Researcher: The target is a stress-response A/B barrel domain-containing protein from Schumannella: MLRHVLIFTLKSDDPTEKAHQVAEIRAKLVGLMDVIPEIKRMDVPADSTGIPRNGDFAIDSDFDDAAGLQAYIDHPAHVEVAKFIGTLVASRAAIDFTL

The starting antibody Fv, numbered sequentially along each chain, is: VH: EVQLVESGGGLIQPGGSLRLSCAASGLTDDYYYMSWVRQAPGKGLEWVSVIIFFDFTYYADSVKGRFTISRDNSKNTLYLQMNSLRAEDTAVYYCARTFHDDDSWGQGTLVTVSS VL: DIQMTQSPSSLSASVGDRVTITCQASQDDVRRNNWYQQKPGKAPKLLIYDKSLLQTGVPSRFSGSGSGTDFTFTISSLQPEDIATYYCQQIYRGTFTFGQGTRLEIK

Folding the sequences together gives this model.
């Protein structure tokens, strides 16, 4: 099992706008599970604390192996979701690790 | 509340074409799926097609190459273009909005394909 | 497309009975499995989504379970209003395949 974790900061400073954007991002990412069965788990939590150094939301996902992760990365529906997220975020960080 | 109303059903000869429409109201976002599901008289449900975010489309094997799903977000309307119709396409056609726990269905529109 | 085998095709049971319907998918690793109820002349109604999650407003006598290729729908104590046809649905690579249905009747 390979865990794919990302942390994002949104461009917006408005808490109401940020909550809406996270909800829309989450719906699209979770919806990818219907078309990309290589995604074994997809969670998109929002930051609960509001601590200024924290990111705004995360992708916390599981794949069987690197081939499954690559199939997800290259899938046309994921490519479009990633472009959409890219229009909204100021920064991202990622870590992939085996369980 | 989301409401869905299908239209465009009718009687058509084999080989003919027909376009179904589904008018949606109460939509607030465009990230939900829209689907066509059909049911032949006295038979079970058969999924036909889905359109998801960014207009990616998927089809049942039985309709691939003959049917095209599309939508016009400016009109909140879902379409099903049906070409090369066959007798086995005779069914009530439902539009549906499904995503996770979404469960909105129209009333259905009857398509009859008969000589 | 994924193939779905739903069993039984029809079922007759008494009020208060435990009813079980099964659904087998042709693909291992199906992530989403739903159960629908359809009464005559009505559109389908979602009861169970994502294998085991109960839709809002659905009575707790309805449940779903399963993994891999094998999924089960249970009515713990059959009620007269449960007369309907029940469908499983599997979602895989953008296909949303229904089982052939199970007609449930009261003895």
């Amino acid at each position: 099992m390979l865990r794919h974790v990302l942390i994002f900061t949104l461009k917006s400073d408005d808490p109401t706008e940020k909550a809406h954007q996270v909800a829309e991002i989450r719906a699209k990412l979770v919806g990818l599970m219907d078309v990309i069965p290589e995604i074994k788990r997809m969670d998109v939590p929002a930051d609960s604390t509001g601590i200024p150094r924290n990111g705004d939301f995360a992708i916390d996902s599981d794949f069987d192996d690197a081939a499954g992760l690559q199939a997800y990365i290259d899938h046309p529906a994921h490519v479009e979701v990633a472009k959409f997220i890219g229009t909204l975020v100021a920064s991202r960080a990622a870590i992939d690790f085996t369980l | 509340e989301v409401q869905l109303v299908e239209s465009g059903g009718g009687l058509i000869q084999p080989g003919g074409s027909l376009r179904l429409s589904c008018a949606a109201s109460g939509l607030t976002d465009d990230y939900y799926y829209m689907s066509w599901v059909r049911q032949a008289p006295g038979k079970g449900l058969e999924w036909v097609s889905v359109i998801i975010f960014f207009d990616f489309t998927y089809y049942a094997d039985s309709v691939k190459g003959r049917f095209t799903i599309s939508r016009d977000n400016s009109k909140n309307t879902l379409y099903l273009q049906m070409n090369s119709l066959r007798a086995e396409d005779t069914a009530v056609y439902y539009c549906a909005r499904t995503f996770h726990d979404d469960d909105s269905w129209g009333q259905g529109t009857l398509v009859t394909v008969s000589s | 497309d994924i193939q779905m085998t739903q069993s039984p095709s029809s079922l007759s049971a008494s009020v208060g009975d435990r009813v079980t319907i099964t659904c087998q998918a042709s693909q291992d690793d199906v992530r989403r499995n739903n159960w629908y109820q359809q009464k005559p002349g009505k559109a389908p109604k979602l009861l169970i989504y994502d294998k085991s999650l109960l839709q809002t407003g659905v009575p707790s006598r309805f449940s779903g379970s399963g993994s891999g290729t094998d999924f089960t729908f249970t009515i713990s104590s059959l009620q007269p209003e449960d007369i309907a046809t029940y469908y499983c649905q599997q979602i895989y690579r953008g296909t949303f395949t229904f089982g052939q249905g199970t007609r449930l009747e009261i003895k």

Modeller: Every structure and binding change here is a computational prediction rather than an observation.

Researcher: With H: and L: marking the heavy and light chains, and target residues unprefixed, the first trial substitutes F to L at position H:54 and G to L at L:94. The phenylalanine contacts K28, E80, V81 and F84; the glycine shares a backbone hydrogen bond with D34. True or false: variant and starting design bind about equally?

Modeller: False; predicted binding is far weaker, and no reliable pose emerges. Shrinking the aromatic or crowding the glycine's site could be responsible. The starting design remains the template, our running best.

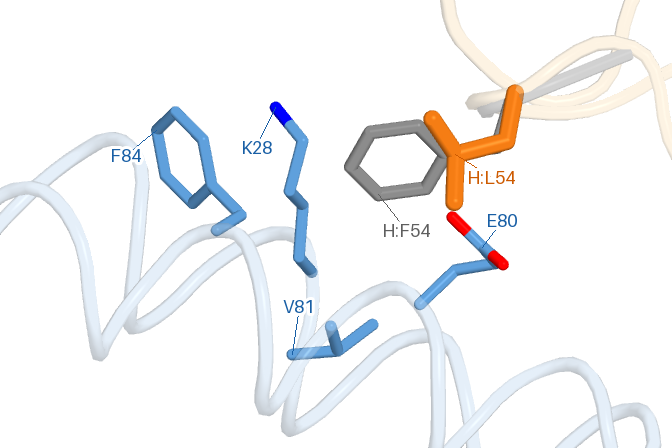
F to L at H:54, overlaid on the earlier pose, with the old side chain gray, the new orange, and target K28, E80, V81 and F84 blue. Only one of the repeated predictions is pictured each time, with dashes for its possible hydrogen bonds; the discussion ignores those that don't recur across predictions.

Researcher: Next come D to E at H:29, Y to S at H:58 and R to Q at L:93. H:D29 lacks steady contacts, H:Y58 touches V35, and L:R93 touches P37 and salt-bridges E38. Any benefit?

Modeller: None; it's a large predicted liability. Glutamine keeps P37 but loses E38, neither heavy-chain replacement holds a contact, and H:F56 shifts from P76 and E80 toward V35 and H75. Lost charge pairing and packing may both matter.

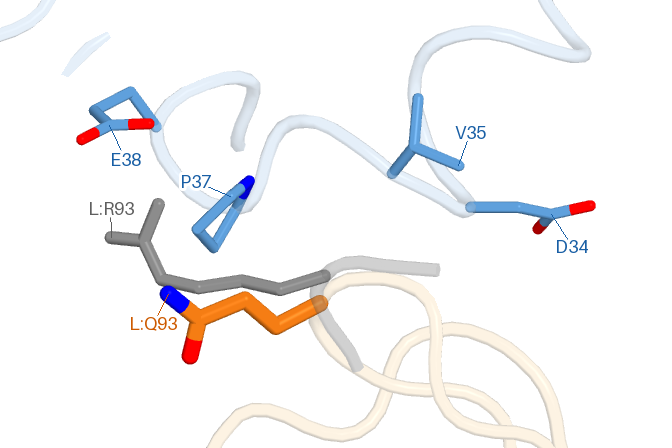
R to Q at L:93, beside target P37 and E38.

Researcher: H:Y33 hydrogen-bonds to D34 and G31's backbone. How do Y to H there and Y to M at H:58, the V35 contact, affect the bound state?

Modeller: It is greatly destabilised in the prediction, with no dependable pose. Removing two large rings may leave this surface poorly covered.

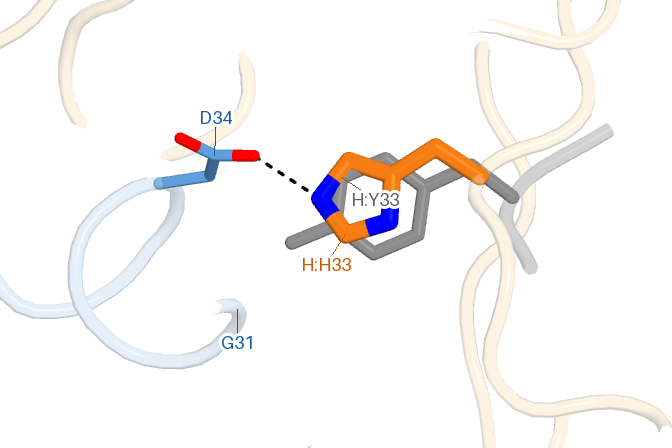
Y to H at H:33, beside target G31 and D34.

Researcher: Take Y to K at that same H:33, with F to W at H:56, which contacts P76, A77 and E80. Better affinity than the template?

Modeller: No, far poorer predicted affinity. Lysine salt-bridges D34 but loses tyrosine's hydrogen bonds and packing, while tryptophan keeps phenylalanine's partners. Perhaps charge cannot replace the ring, though tryptophan's bulk could also cost.

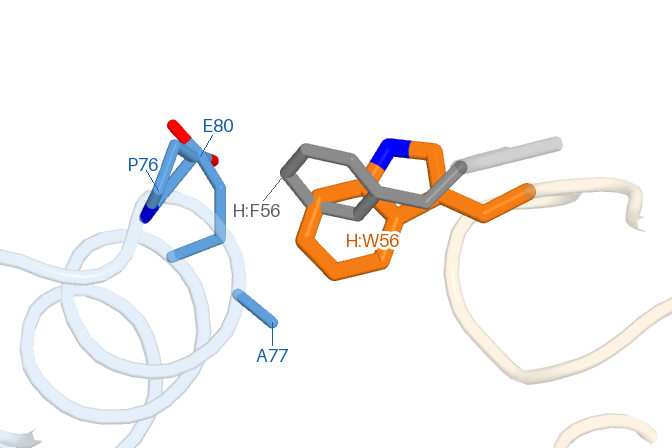
F to W at H:56, beside target P76, A77 and E80.

Researcher: Estimate the effect of I to R at L:91, which rests against D34, and R to F at L:93, the partner of P37 and E38.

Modeller: They likely impair binding severely. The pose is too uncertain to read, but phenylalanine cannot pair with E38, and arginine may fit poorly at L:91.

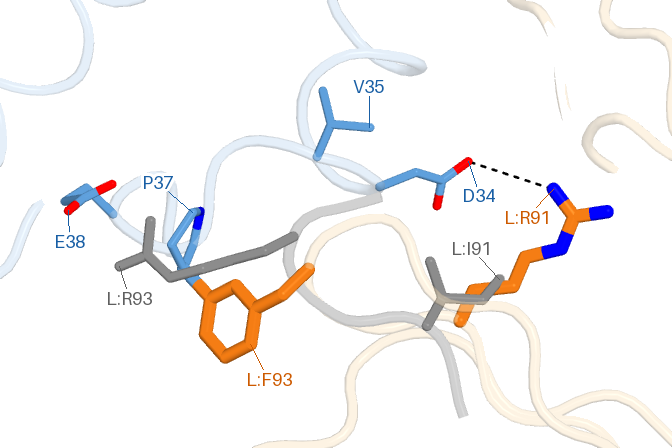
R to F at L:93 and I to R at L:91, beside target D34, P37 and E38.

Researcher: Consider V to N at L:30, which has no steady contact, and I to P at L:91, against D34. Is stronger binding predicted?

Modeller: Yes, it appears stronger, and this becomes the template. Asparagine touches M33 and hydrogen-bonds to its backbone; proline still meets D34. L:R32 gains M33 and L:F96 gains D34, while K40 loses both its salt bridge to L:D29 and its like-charged neighbour L:R31. The new hydrogen bond may help, but neither substitution is isolated.

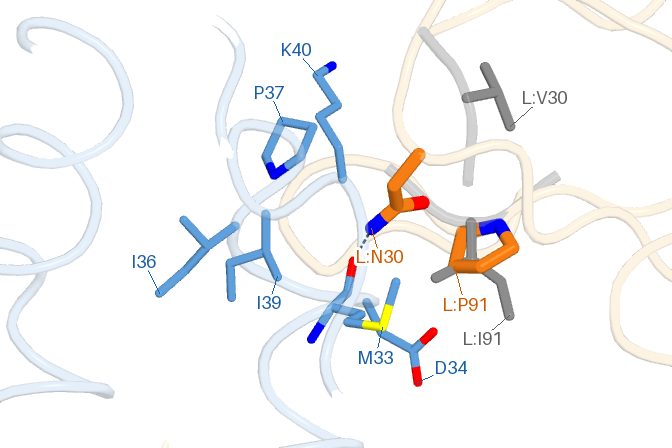
V to N at L:30 and I to P at L:91 near target M33, D34 and K40, with the old binder overlaid on the new pose.

Researcher: Now Y to F at H:33, H to R at H:100 and F to Y at L:96. H:Y33 hydrogen-bonds to D34, L:F96 lies against it, and H:H100 has no lasting contact. True or false: binding stays about equal?

Modeller: False; predicted binding improves, and all three carry forward. H:F33 rests on G31, L:Y96 hydrogen-bonds to D34, and H:R100 grazes V30. D34's hydroxyl partner effectively switches chains, possibly to a better angle.

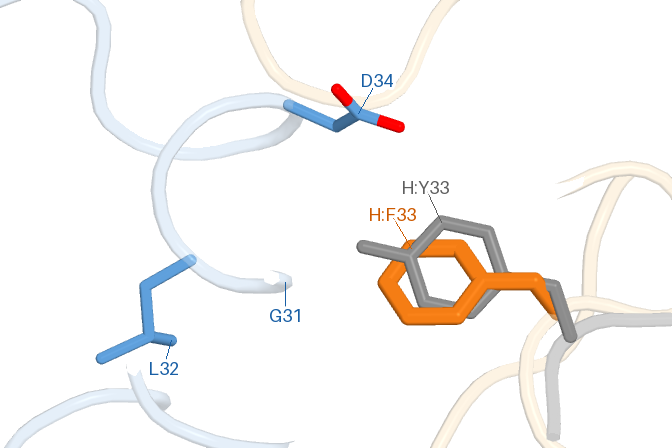
Y to F at H:33, beside target G31, L32 and D34.

Researcher: Any benefit from F to L at H:53, which contacts K28, L32 and V81, plus Y to I at H:58, against V35?

Modeller: None; computed binding is far worse. Leucine keeps only K28, isoleucine loses V35, and neighbouring H:F54 loses K28 and F84. The smaller side chains probably cannot span this largely nonpolar patch.

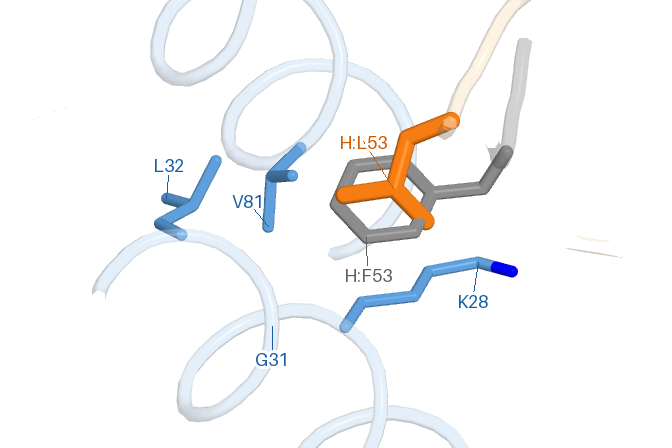
F to L at H:53, beside target K28, L32 and V81.

Researcher: How do T to I at H:28 and T to K at L:95 affect the bound state? Neither threonine steadily touches the target.

Modeller: Its predicted stability is essentially unaltered, so the template stays. Neither replacement engages the target, which may explain this, although H:D30 gains a salt bridge to K28.

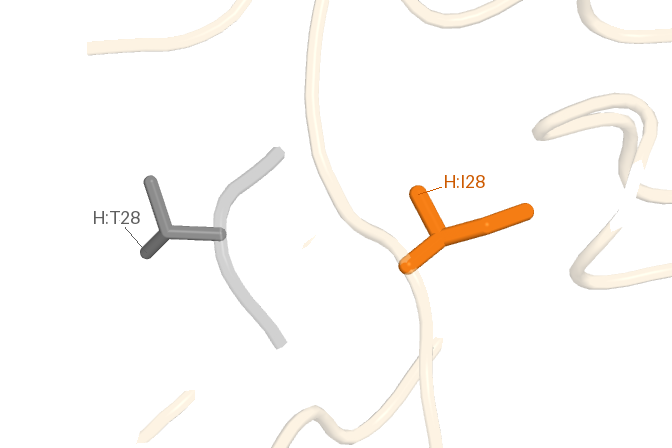
T to I at H:28, with the old binder overlaid on the new pose and no target residue near enough to draw.

Researcher: Do T to S at H:98, which lacks steady contacts, and P back to I at L:91, against D34, give better affinity?

Modeller: Yes, better predicted affinity, and both enter the template. Serine brushes D34 and isoleucine packs against it. L:N30 gains a hydrogen bond to P37's backbone, and H:F99 trades V30 for A27. The benefit may come indirectly, through loop positioning.

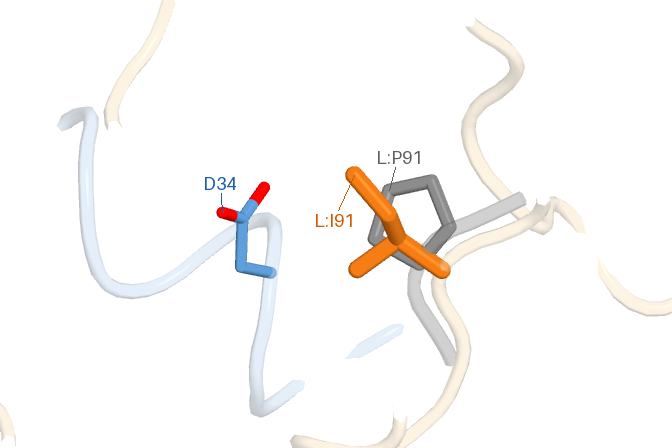
P to I at L:91, beside target D34.

Researcher: Estimate F to P at H:99, N to D at L:30 and Y to L at L:92. H:F99 covers A27 and G31, L:N30 touches K40 and hydrogen-bonds to the P37 and I39 backbones, and L:Y92 meets P37.

Modeller: They likely impair binding. Leucine retains P37, but proline and aspartate disengage, and a new H:R100 salt bridge to D34 apparently cannot compensate. Proline lacks the ring's reach and aspartate the amide's hydrogen-bond donor; either could matter.

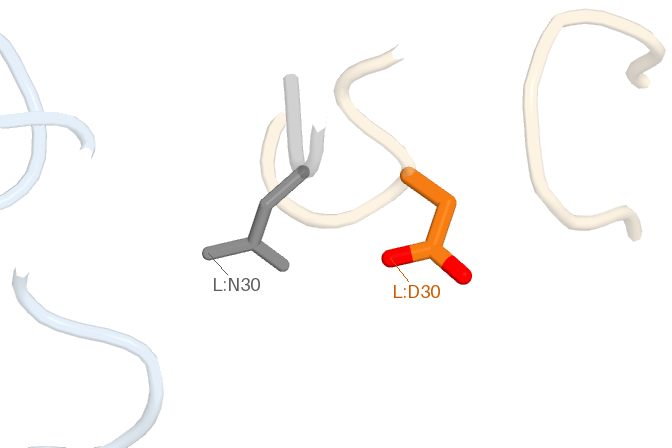
N to D at L:30, with the old binder overlaid on the new pose and no target residue within drawing range.

Researcher: Next are D to A at H:30, Y to F at H:32 and F to W at H:53. H:D30 sits near like-charged E24, H:Y32 has no steady partner, and H:F53 contacts K28, G31, L32 and V81. Is stronger binding predicted?

Modeller: No, it appears weaker. Alanine removes the repulsion and H:F32 stays uninvolved, but tryptophan exchanges L32 and V81 for A27. Losing that hydrophobic fit may outweigh any electrostatic relief.

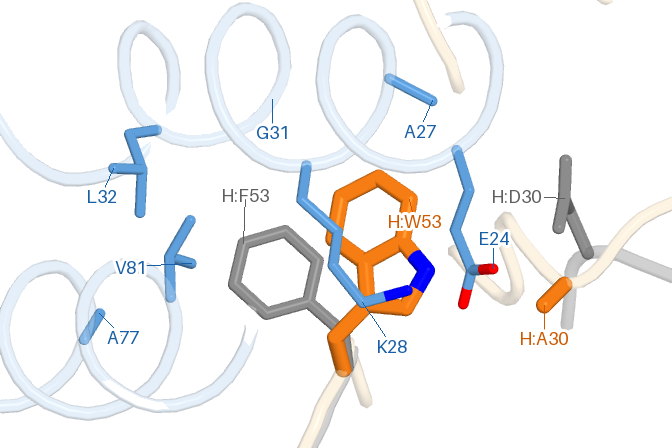
F to W at H:53 and D to A at H:30, near target E24, A27, L32 and V81.

Researcher: Take Y to R at L:92 and R to Y at L:93. Both originals touch P37; L:R93 also bonds to D34's backbone and salt-bridges E38. True or false: the swap binds about equally?

Modeller: False; modelled binding is far worse. Tyrosine keeps P37 and the backbone bond but loses E38, while the relocated arginine only skims D34. L:N30 also loses its contacts. The charge's exact placement seems important.

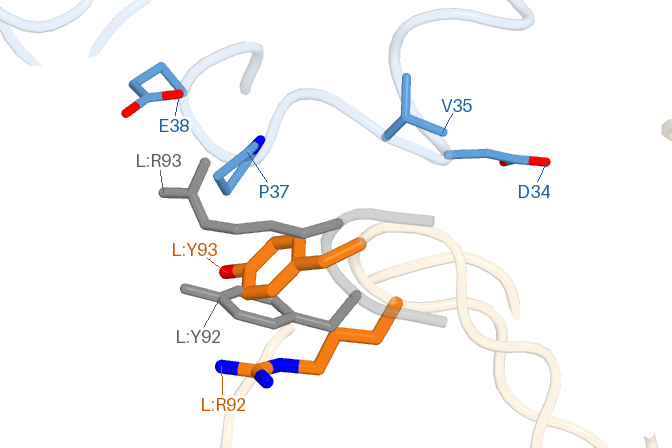
R to Y at L:93 and Y to R at L:92, beside target D34, P37 and E38.

Researcher: Any benefit from D to P at H:30, near E24; I to V at H:52, which grazes V35; and R to D at L:93, E38's partner?

Modeller: None; a large loss is predicted. Proline scarcely reaches E24, valine holds no contact, and L:N30 lets go. Aspartate keeps D34 and P37 but forfeits the salt bridge and may repel E38.

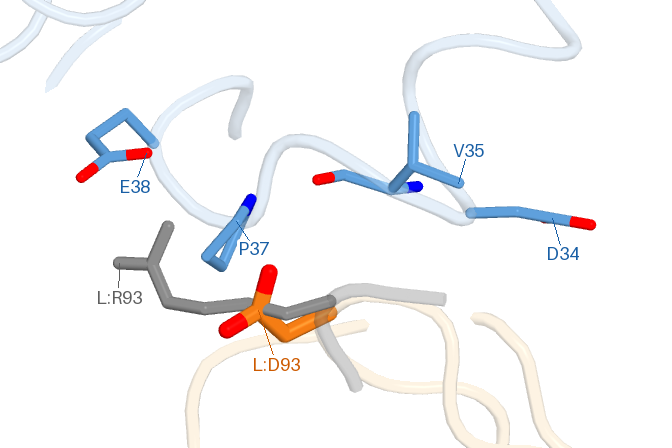
R to D at L:93, beside target D34, P37 and E38.

Researcher: How do D to E at H:29 and R to K at L:32 affect the bound state? The aspartate has no steady partner; the arginine packs against M33 and D34 and salt-bridges the latter.

Modeller: It is predicted to be destabilised. Lysine keeps the bridge without the packing, glutamate approaches like-charged E24, and L:N30 detaches. Arginine's broad, flat tip may supply more than charge, though the added repulsion could contribute.

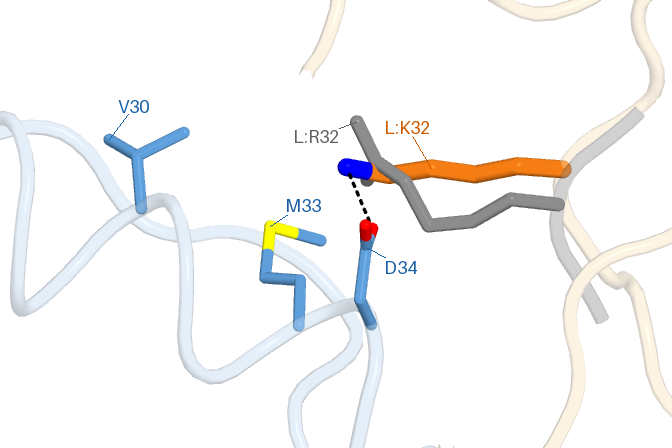
R to K at L:32, beside target V30, M33 and D34.

Researcher: Do I to N at L:91, against D34, and R to F at L:93, which engages D34, P37 and E38, improve affinity?

Modeller: No, expected affinity is far poorer. Asparagine adds a hydrogen bond to D34, but phenylalanine retains only P37, and L:N30 loses its hold. The missing E38 bridge is again a plausible cause.

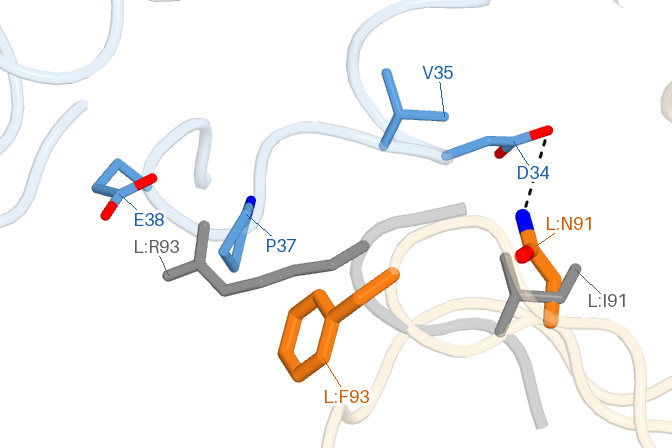
R to F at L:93 and I to N at L:91, beside target D34, P37 and E38.

Researcher: Which design is best overall?

Modeller: The current template, with a confidently modelled interface and far better predicted binding than the start. It carries H:F33, H:S98, H:R100, L:N30 and L:Y96: VH: EVQLVESGGGLIQPGGSLRLSCAASGLTDDYYFMSWVRQAPGKGLEWVSVIIFFDFTYYADSVKGRFTISRDNSKNTLYLQMNSLRAEDTAVYYCARSFRDDDSWGQGTLVTVSS VL: DIQMTQSPSSLSASVGDRVTITCQASQDDNRRNNWYQQKPGKAPKLLIYDKSLLQTGVPSRFSGSGSGTDFTFTISSLQPEDIATYYCQQIYRGTYTFGQGTRLEIK

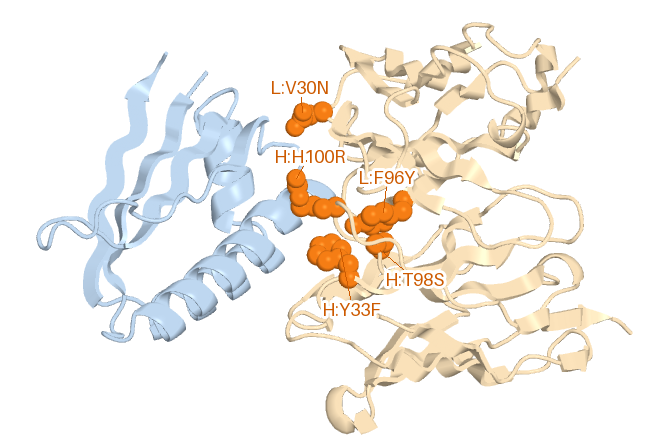
The final complex, with the target pale blue, the binder pale orange, and side chains differing from the start as orange spheres.

Researcher: What does this target want from a binder?

Modeller: The predictions favor aromatic rings against its helices: phenylalanines at H:53, H:54 and H:56 across K28, L32 and the P76 to F84 stretch, H:F33 and H:F99 over G31, and H:Y58 on V35. They favor surrounding D34 with L:R32's charge, L:Y96's hydroxyl, L:I91's nonpolar side chain and L:G94's backbone. Nearby, L:N30 offers an amide to the target's backbone, and L:R93 pairs with E38.

They argue against resizing the heavy-chain rings, replacing L:R32 with lysine, or putting an acid at L:30. Every variant lacking L:R93 is predicted to bind far worse. Because the substitutions always come in groups, each position's preference remains an inference.